Side-chain swaps in a nanobody against a mycobacterial transcription antitermination regulator

Target, the transcription antitermination regulator from Mycobacterium (possibly one domain of it): MTQAHGYRPGEHRSRREIDLAIGVLMGVRRCSAQEALEVLVEAMRASGVGLGGVSRSLLSVISGDVEPTAACAAVAHWNAVLGLPSGRGC
Starting nanobody and first template, numbered sequentially along the chain: QVQLQESGGGLVQPGGSLRLSCIASGRTDGIALMGWFRQVPGKERTFVSGIFLSGDREYYVNSVKGRFTISRDRAKNTVYLQMNSLKPEDTAVYYCAAIGGLHYEEYWGQGTQVTVSS

The two are predicted to dock like this:
Amino acid sequence: MTQAHGYRPGEHRSRREIDLAIGVLMGVRRCSAQEALEVLVEAMRASGVGLGGVSRSLLSVISGDVEPTAACAAVAHWNAVLGLPSGRGC
Amino acid sequence: QVQLQESGGGLVQPGGSLRLSCIASGRTDGIALMGWFRQVPGKERTFVSGIFLSGDREYYVNSVKGRFTISRDRAKNTVYLQMNSLKPEDTAVYYCAAIGGLHYEEYWGQGTQVTVSS
């Protein structure tokens, strides 16, 4: 049912968030899109959270609007990496 | 556009080993990253290991470092997860995942059960 080419449940939301996170990291780190993806993958390794989750967490931390359901390990990772106070949202 | 097929799961005693395989088919030339996630009932999928297909850089969550090894066979579009020194807490459904490099699309396999118990 969801095995049609190019479609999976939830993929539209994650793809958008990953794209935005890539853009944010390219701007913050002054790096390539590939290097930004490597930063996201390191966040996955460090937090255990999937690529969509670390992307959402980055966007939440950057915007200052951390959602109650945000993955705490990913939020903690981004706070540490970006040098932000550990009291944000978790 | 990308289909992933896992195999190699099963029942094994603590301390045992399993090797998971994931074959990618379809439009595989755009894949940047392949890897493995696992899911225990009632919890979200969590990252286990991944490998960039350009340069073969490997990633492991700390709980599996030294026990699991990710590798790939470029000729077969296949990624492997060698799981040694298995523990009961490794019991989960293991999913292969792939990330496209141009549009960062996520692709998932159907999952393969790994059960570690006496």

Nothing here has been measured in a lab: the structures are computed, and each effect is called from how a structure prediction model rates the interface.

1. The first variant carries L33I/Y107S, one swap in CDR1 and one in CDR3, and it is expected to be a much weaker binder than the template. In the template, the nanobody's L33 rests against the target's V41, while Y107 has no steady contact with the target. In the variant, I33 still covers V41 and adds the target's L37, and S107 remains without a contact. Elsewhere, the binder's H103 gains a hydrogen bond to the target's D19 and E106 reaches L51, though Y104 lets go of I18. The contacts do not explain so large a predicted drop, and the two swaps cannot be told apart. The starting design remains the template.

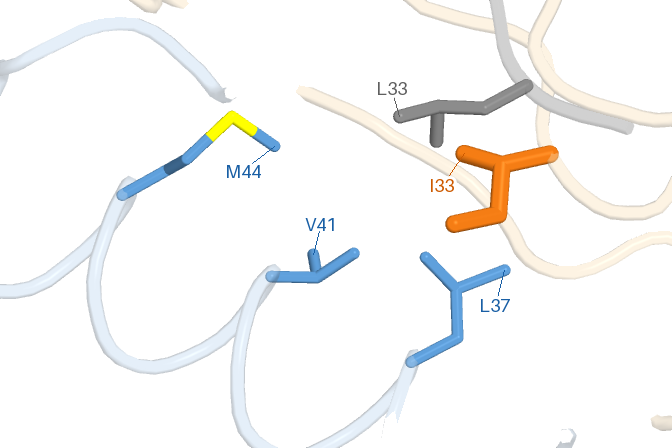
Close-up of L33I, with the old side chain in gray, the new one in orange and the target's L37, V41 and M44 in blue. In every panel, a dashed line is a polar contact in that particular model; some don't hold up in repeat predictions, and the text doesn't count them.

2. Y104R, a single swap in CDR3, is expected to be a weaker binder. Y104 of the template lies against the target's I18, I22 and L37, a mostly greasy patch. R104 keeps I18 and I22, adds R15 and D19, and forms a salt bridge with D19, but it loses L37. A likely reason is that a charged, flexible side chain is a poor replacement for an aromatic ring on apolar residues, even with an acidic partner in reach. The template is unchanged.

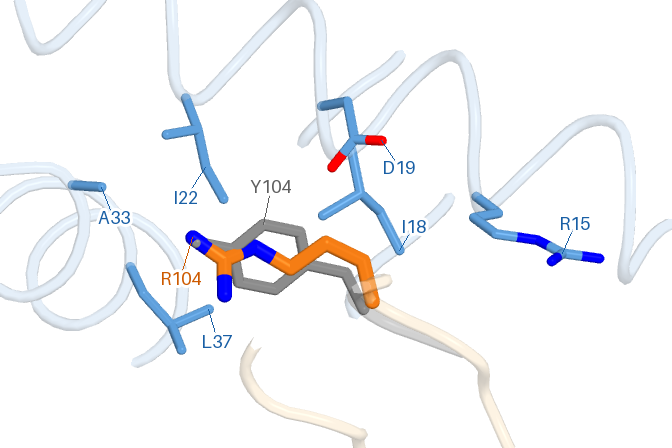
Close-up of Y104R with the target's R15, I18, D19, I22, A33 and L37.

3. The next variant pairs R57G in CDR2 with Y107N in CDR3, and the prediction is a much weaker binder. In the template, the nanobody's R57 makes a salt bridge with the target's E38, and Y107 again has no steady contact. The model does not settle on a reliable placement for this variant, so its new contacts cannot be read. Glycine has no side chain with which to answer the charge of E38, which may be part of the loss, but Y107N came along and its share is unknown. The template stays as it was.

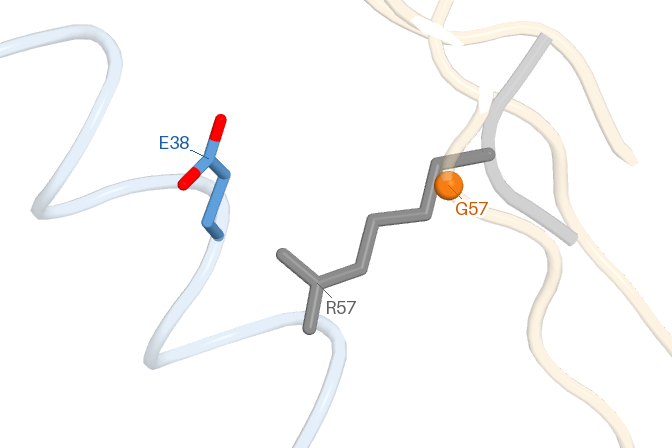
Close-up of R57G with the target's E38.

4. G30T/L33F places two swaps in CDR1, and this variant is expected to be a stronger binder than the template. Residue 30 has no steady contact with the target either before or after. At position 33, the leucine touches only the target's V41, whereas F33 covers both V41 and M44. Around it, the binder's I99 now reaches L37, Y104 reaches A33 and E106 reaches L51, while the hydrogen bond from N62 to R45 and the contact of Y104 with I18 disappear. The larger aromatic side chain at 33 plausibly helps by covering more apolar surface, although G30T was not tried alone and may contribute. Both swaps are carried forward, and this variant becomes the template.

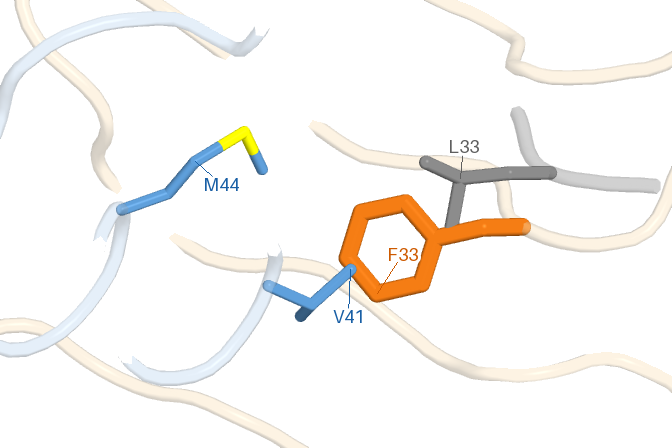
Close-up of L33F with the target's V41 and M44.

5. F52W in CDR2 joins I99T in CDR3, and the pair is expected to be a much weaker binder. In the template, F52 sits against the target's L37, E38 and V41, and W52 keeps all three. I99 touches the target's L37 and L51, and T99 holds only L51. The binder's K65 also comes near the target's R45, which carries the same charge. One likely contributor is the threonine, which is more polar than isoleucine and gives up an apolar contact, but the tryptophan cannot be cleared of blame. The G30T/L33F design stays as the template.

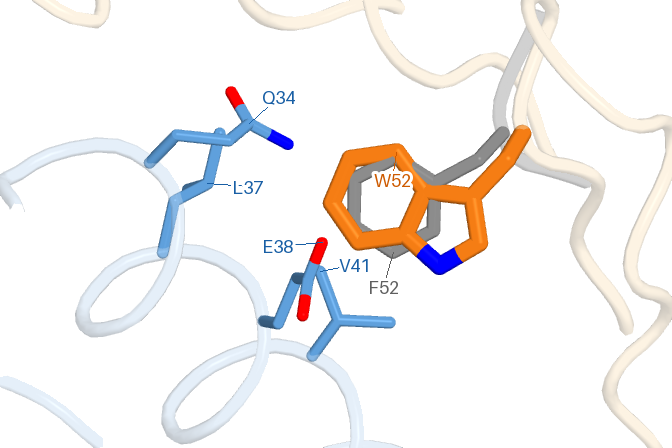
Close-up of F52W with the target's Q34, L37, E38 and V41.

6. Y59N, alone in CDR2, is expected to be a much weaker binder. The template's Y59 lies over the target's V41 and R45. N59 only grazes V41 and no longer meets R45. Asparagine is small and polar, so it probably cannot replace the broad face of an aromatic ring beside a valine and the long side chain of an arginine. The template does not change.

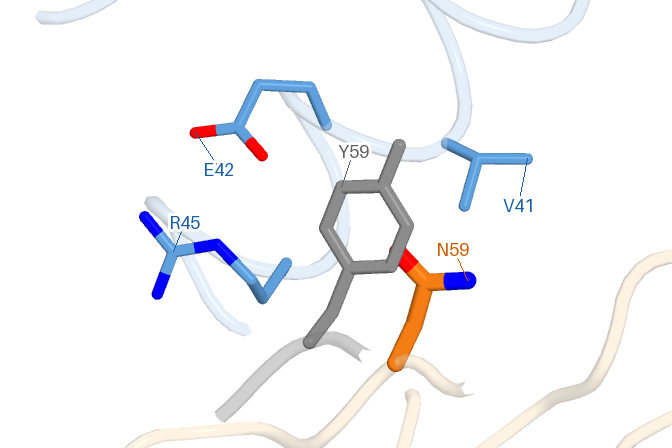
Close-up of Y59N with the target's V41, E42 and R45.

7. Y104F, a lone swap in CDR3, removes just one hydroxyl group, and the variant is expected to be a stronger binder. The template's Y104 touches the target's I22, A33 and L37 and has a hydrogen bond to Q34. F104 keeps all three apolar contacts and gives up the hydrogen bond. Away from the swap, the binder's V61 comes to rest on the target's R45. The likely reading is that a fully apolar ring suits this apolar patch better than one with a polar group, even at the cost of a hydrogen bond. Y104F is carried forward, so the template now holds G30T/L33F/Y104F.

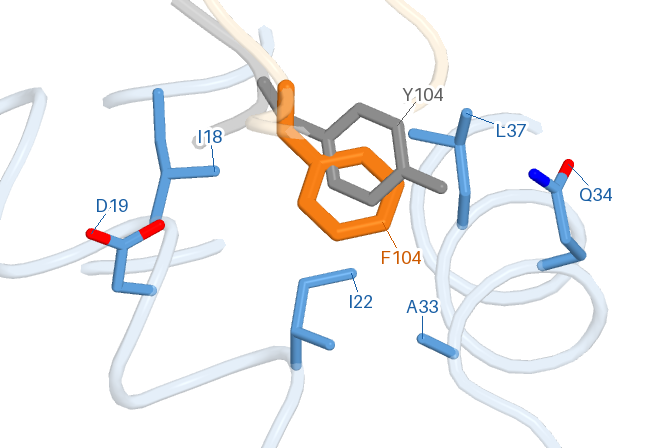
Close-up of Y104F with the target's I18, D19, I22, A33, Q34 and L37.

8. With F52T in CDR2 and F104W in CDR3, the variant is expected to be a weaker binder. F52 of the template covers the target's L37, E38 and V41, but T52 has only slight contact with E38 and V41. W104 keeps the target's I22, A33 and L37 and adds I18 and D19. Elsewhere, Y59 gains E42 and I99 loses L37. The small, partly polar threonine is a plausible source of the loss, since the tryptophan touches more of the target than the phenylalanine did, but the pair does not isolate either swap. The template stays.

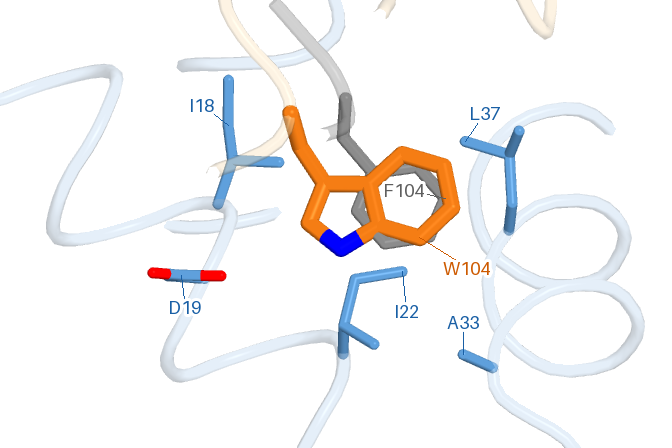
Close-up of F104W with the target's I18, D19, I22, A33 and L37.

9. S54N/G55N changes two neighbors in CDR2, and the variant is expected to bind about as well as the template. Neither S54 nor G55 has a steady contact with the target. After the swaps, N54 just brushes the target's Q34 and N55 still meets nothing. With so little contact at stake, a flat result is unsurprising. Neither swap is adopted.

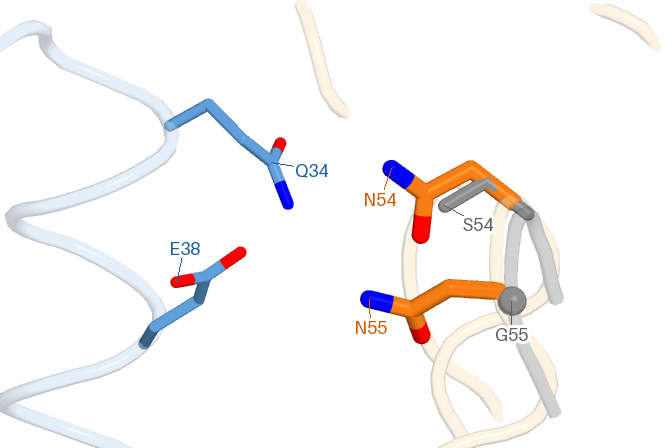
Close-up of S54N and G55N with the target's Q34 and E38.

10. S54N is now tried by itself, and again the expected binding is roughly level with the template. The CDR2 residue has no steady contact with the target as serine, and none as asparagine. The side chain seems to lie outside the working part of the interface, so this exchange of one polar group for another has little to act on. The template is kept.

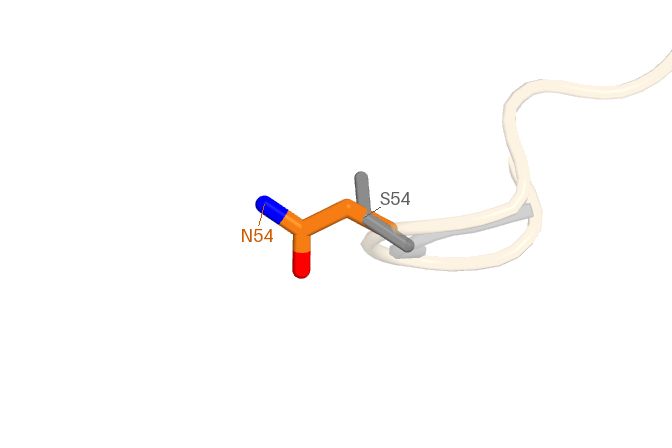
Close-up of S54N, with no target residue close enough to be drawn.

11. G100A adds a single methyl group in CDR3, and no clear change in binding is expected. Position 100 has no steady contact with the target before or after. Other binder residues shift: H103 meets the target's R15 and has a hydrogen bond to D19, while F33 loses M44, V61 loses R45 and K65 sits near the like-charged R45. These gains and losses may roughly cancel. The template remains in place.

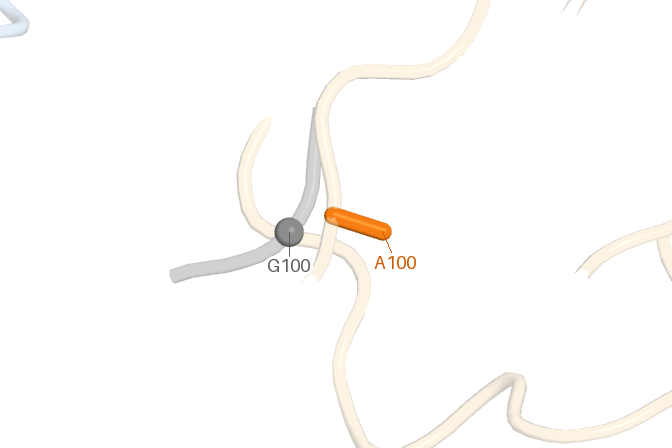
Close-up of G100A, with no target residue close enough to be drawn.

12. A32G in CDR1 is combined with F104Y in CDR3, and the result is expected to be a much weaker binder. A32 has only a light touch on the target's L37, which G32 loses. Y104 keeps I22 and L37 and picks up I18, but drops A33, and the binder's V61 loses R45. F104Y alone would simply restore the previous template, which was already predicted to be the weaker of the two, so the returning hydroxyl probably accounts for part of the drop. How much A32G adds is not isolated. The template holds.

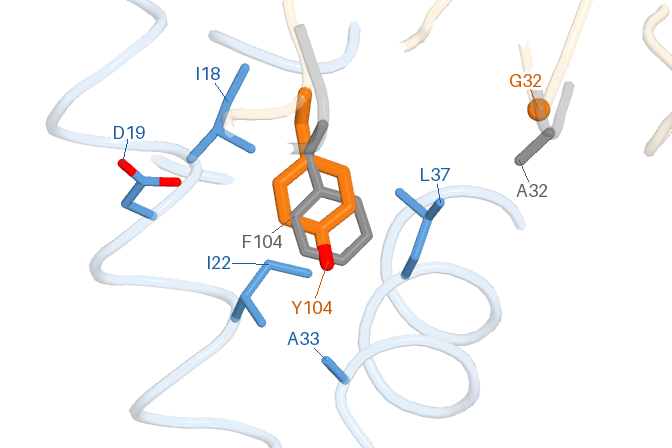
Close-up of F104Y and A32G with the target's I18, D19, I22, A33 and L37.

13. F52Q in CDR2 and E106V in CDR3 together give a variant expected to be a much weaker binder. F52 spans the target's L37, E38 and V41. Q52 has a hydrogen bond to E38 and stays against it, but loses both apolar neighbors. E106 touches the target's I18 and L51, and V106 makes only faint contact with them. The binder's framework residue F47 also loses G48. A polar side chain in place of the ring at 52 is a likely weakness, though E106V may matter as well. The template is not replaced.

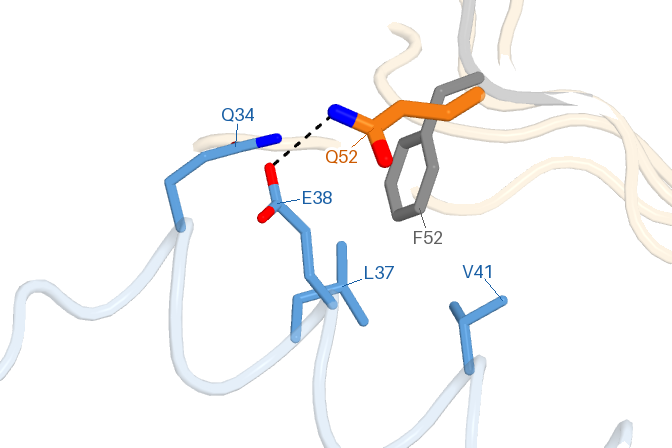
Close-up of F52Q with the target's Q34, L37, E38 and V41.

14. I99V, a single swap in CDR3, is expected to be a weaker binder. The template's I99 bridges the target's L37 and L51. V99 still meets L51 but no longer L37. Valine is just as greasy but one carbon smaller, so the probable cause is lost reach rather than lost character. Isoleucine stays in the template.

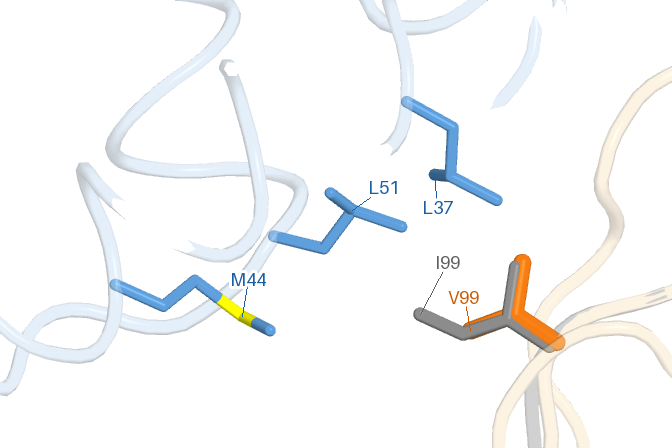
Close-up of I99V with the target's L37, M44 and L51.

15. Y59F takes the hydroxyl off the CDR2 tyrosine, and the variant is expected to bind about equally well. Y59 and F59 both lie against the target's V41 and R45. The ring therefore seems to do the work here, with the hydroxyl adding little. The template keeps its tyrosine.

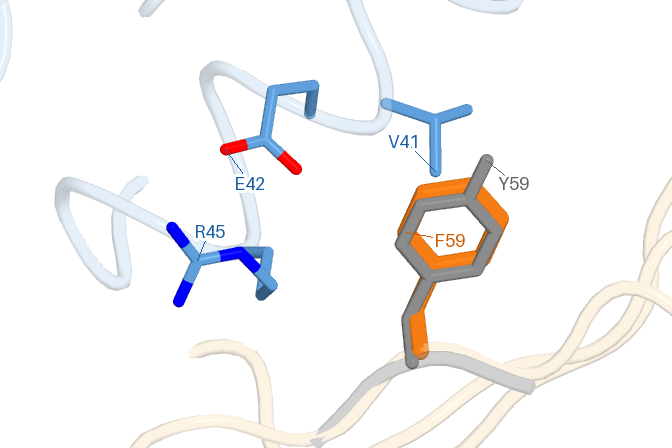
Close-up of Y59F with the target's V41, E42 and R45.

16. I99F/F104M changes two CDR3 residues that face the target, and the variant is expected to be a much weaker binder. I99 touches the target's L37 and L51, while F99 keeps only L51. F104 covers I22, A33 and L37, and M104 loses A33. The binder also gives up contacts from F47 to G48, V61 to R45 and E106 to L51. Both new side chains are apolar, so greasiness alone does not appear to be enough, and shape may matter. Which swap costs more is unknown. The template stands.

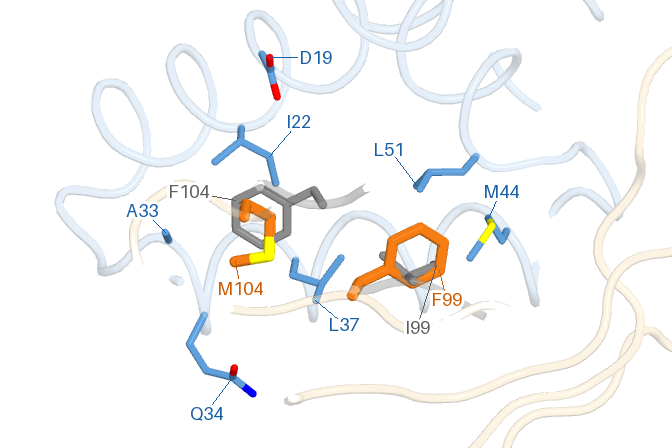
Close-up of F104M and I99F with the target's D19, I22, A33, Q34, L37, M44 and L51.

17. F104I/Y107I, both in CDR3, is expected to be a weaker binder. F104 covers the target's I22, A33 and L37. I104 loses all three and has only marginal contact with I18 and D19. Residue 107 has no steady contact with the target in either form. The loss of the aromatic ring at 104 is the likelier cause, but Y107I was not tested separately. The template is retained.

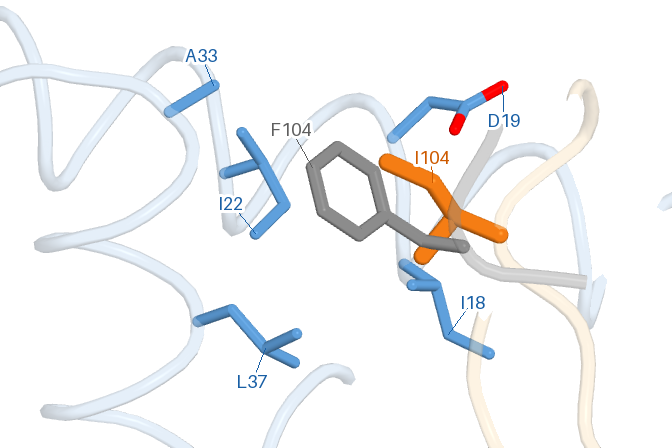
Close-up of F104I with the target's I18, D19, I22, A33 and L37.

18. F33D in CDR1 comes with Y107N in CDR3, and the variant is expected to be a much weaker binder. The template's F33 rests on the target's V41 and M44, and Y107 has no steady contact. The model finds no dependable placement for the variant, so no new contacts can be described. Putting a negative charge where an aromatic ring met two apolar residues is a likely problem, with the share of Y107N left open. The template is unchanged.

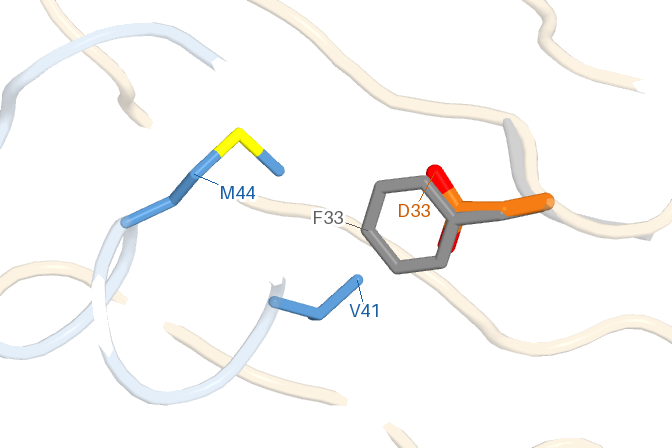
Close-up of F33D, with the variant laid onto the earlier design's pose and the target's V41 and M44 drawn.

The best design overall is the template reached with Y104F, which differs from the starting nanobody by G30T/L33F/Y104F and is predicted to be a far stronger binder than that start.

Final nanobody: QVQLQESGGGLVQPGGSLRLSCIASGRTDTIAFMGWFRQVPGKERTFVSGIFLSGDREYYVNSVKGRFTISRDRAKNTVYLQMNSLKPEDTAVYYCAAIGGLHFEEYWGQGTQVTVSS

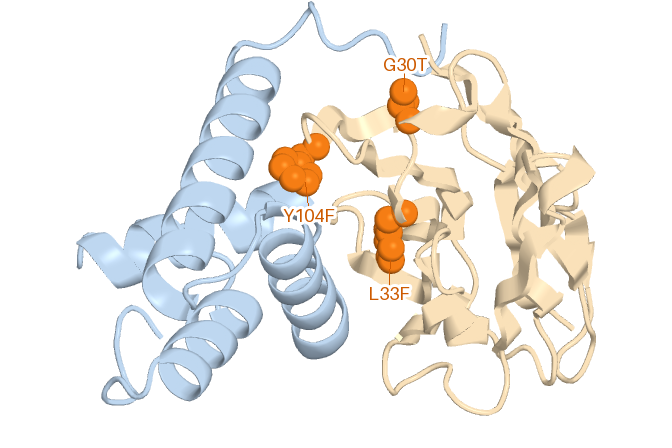
The whole final complex, with the target in pale blue, the binder in pale orange and the side chains that differ from the start as orange spheres.

What this target wants from a binder

The predictions favor a nanobody that lays a set of apolar, mostly aromatic side chains over the target's helices. Position 104 is the best tested. It favors phenylalanine, which meets the target's I22, A33 and L37. Tyrosine is predicted to be weaker and arginine did worse than tyrosine, while tryptophan, methionine and isoleucine appeared only in weaker variants that also carried another swap.

Position 59 needs an aromatic ring against the target's V41 and R45: tyrosine and phenylalanine are predicted to be equivalent, and asparagine costs a great deal. Position 99 favors isoleucine, which reaches both L37 and L51. Valine alone loses L37 and is predicted to be weaker, and threonine and phenylalanine lose the same contact in paired variants.

Phenylalanine looks best at 33, over V41 and M44, and at 52, over L37, E38 and V41, but every test at these two positions came with a second swap, so the evidence is softer. The same caution applies to keeping R57, which can pair with the target's E38, and E106, which lies near I18 and L51.

What to avoid, then, is a polar, charged or undersized side chain where the binder faces the target's apolar residues. A new hydrogen bond or salt bridge did not rescue such a swap at 52 or 104. Y107 is also best left alone: every variant that changed it is predicted to be weaker, always alongside another swap, and its lack of target contact leaves the reason open. Positions 54, 55 and 100 tolerated the small changes tried, but offered no predicted gain.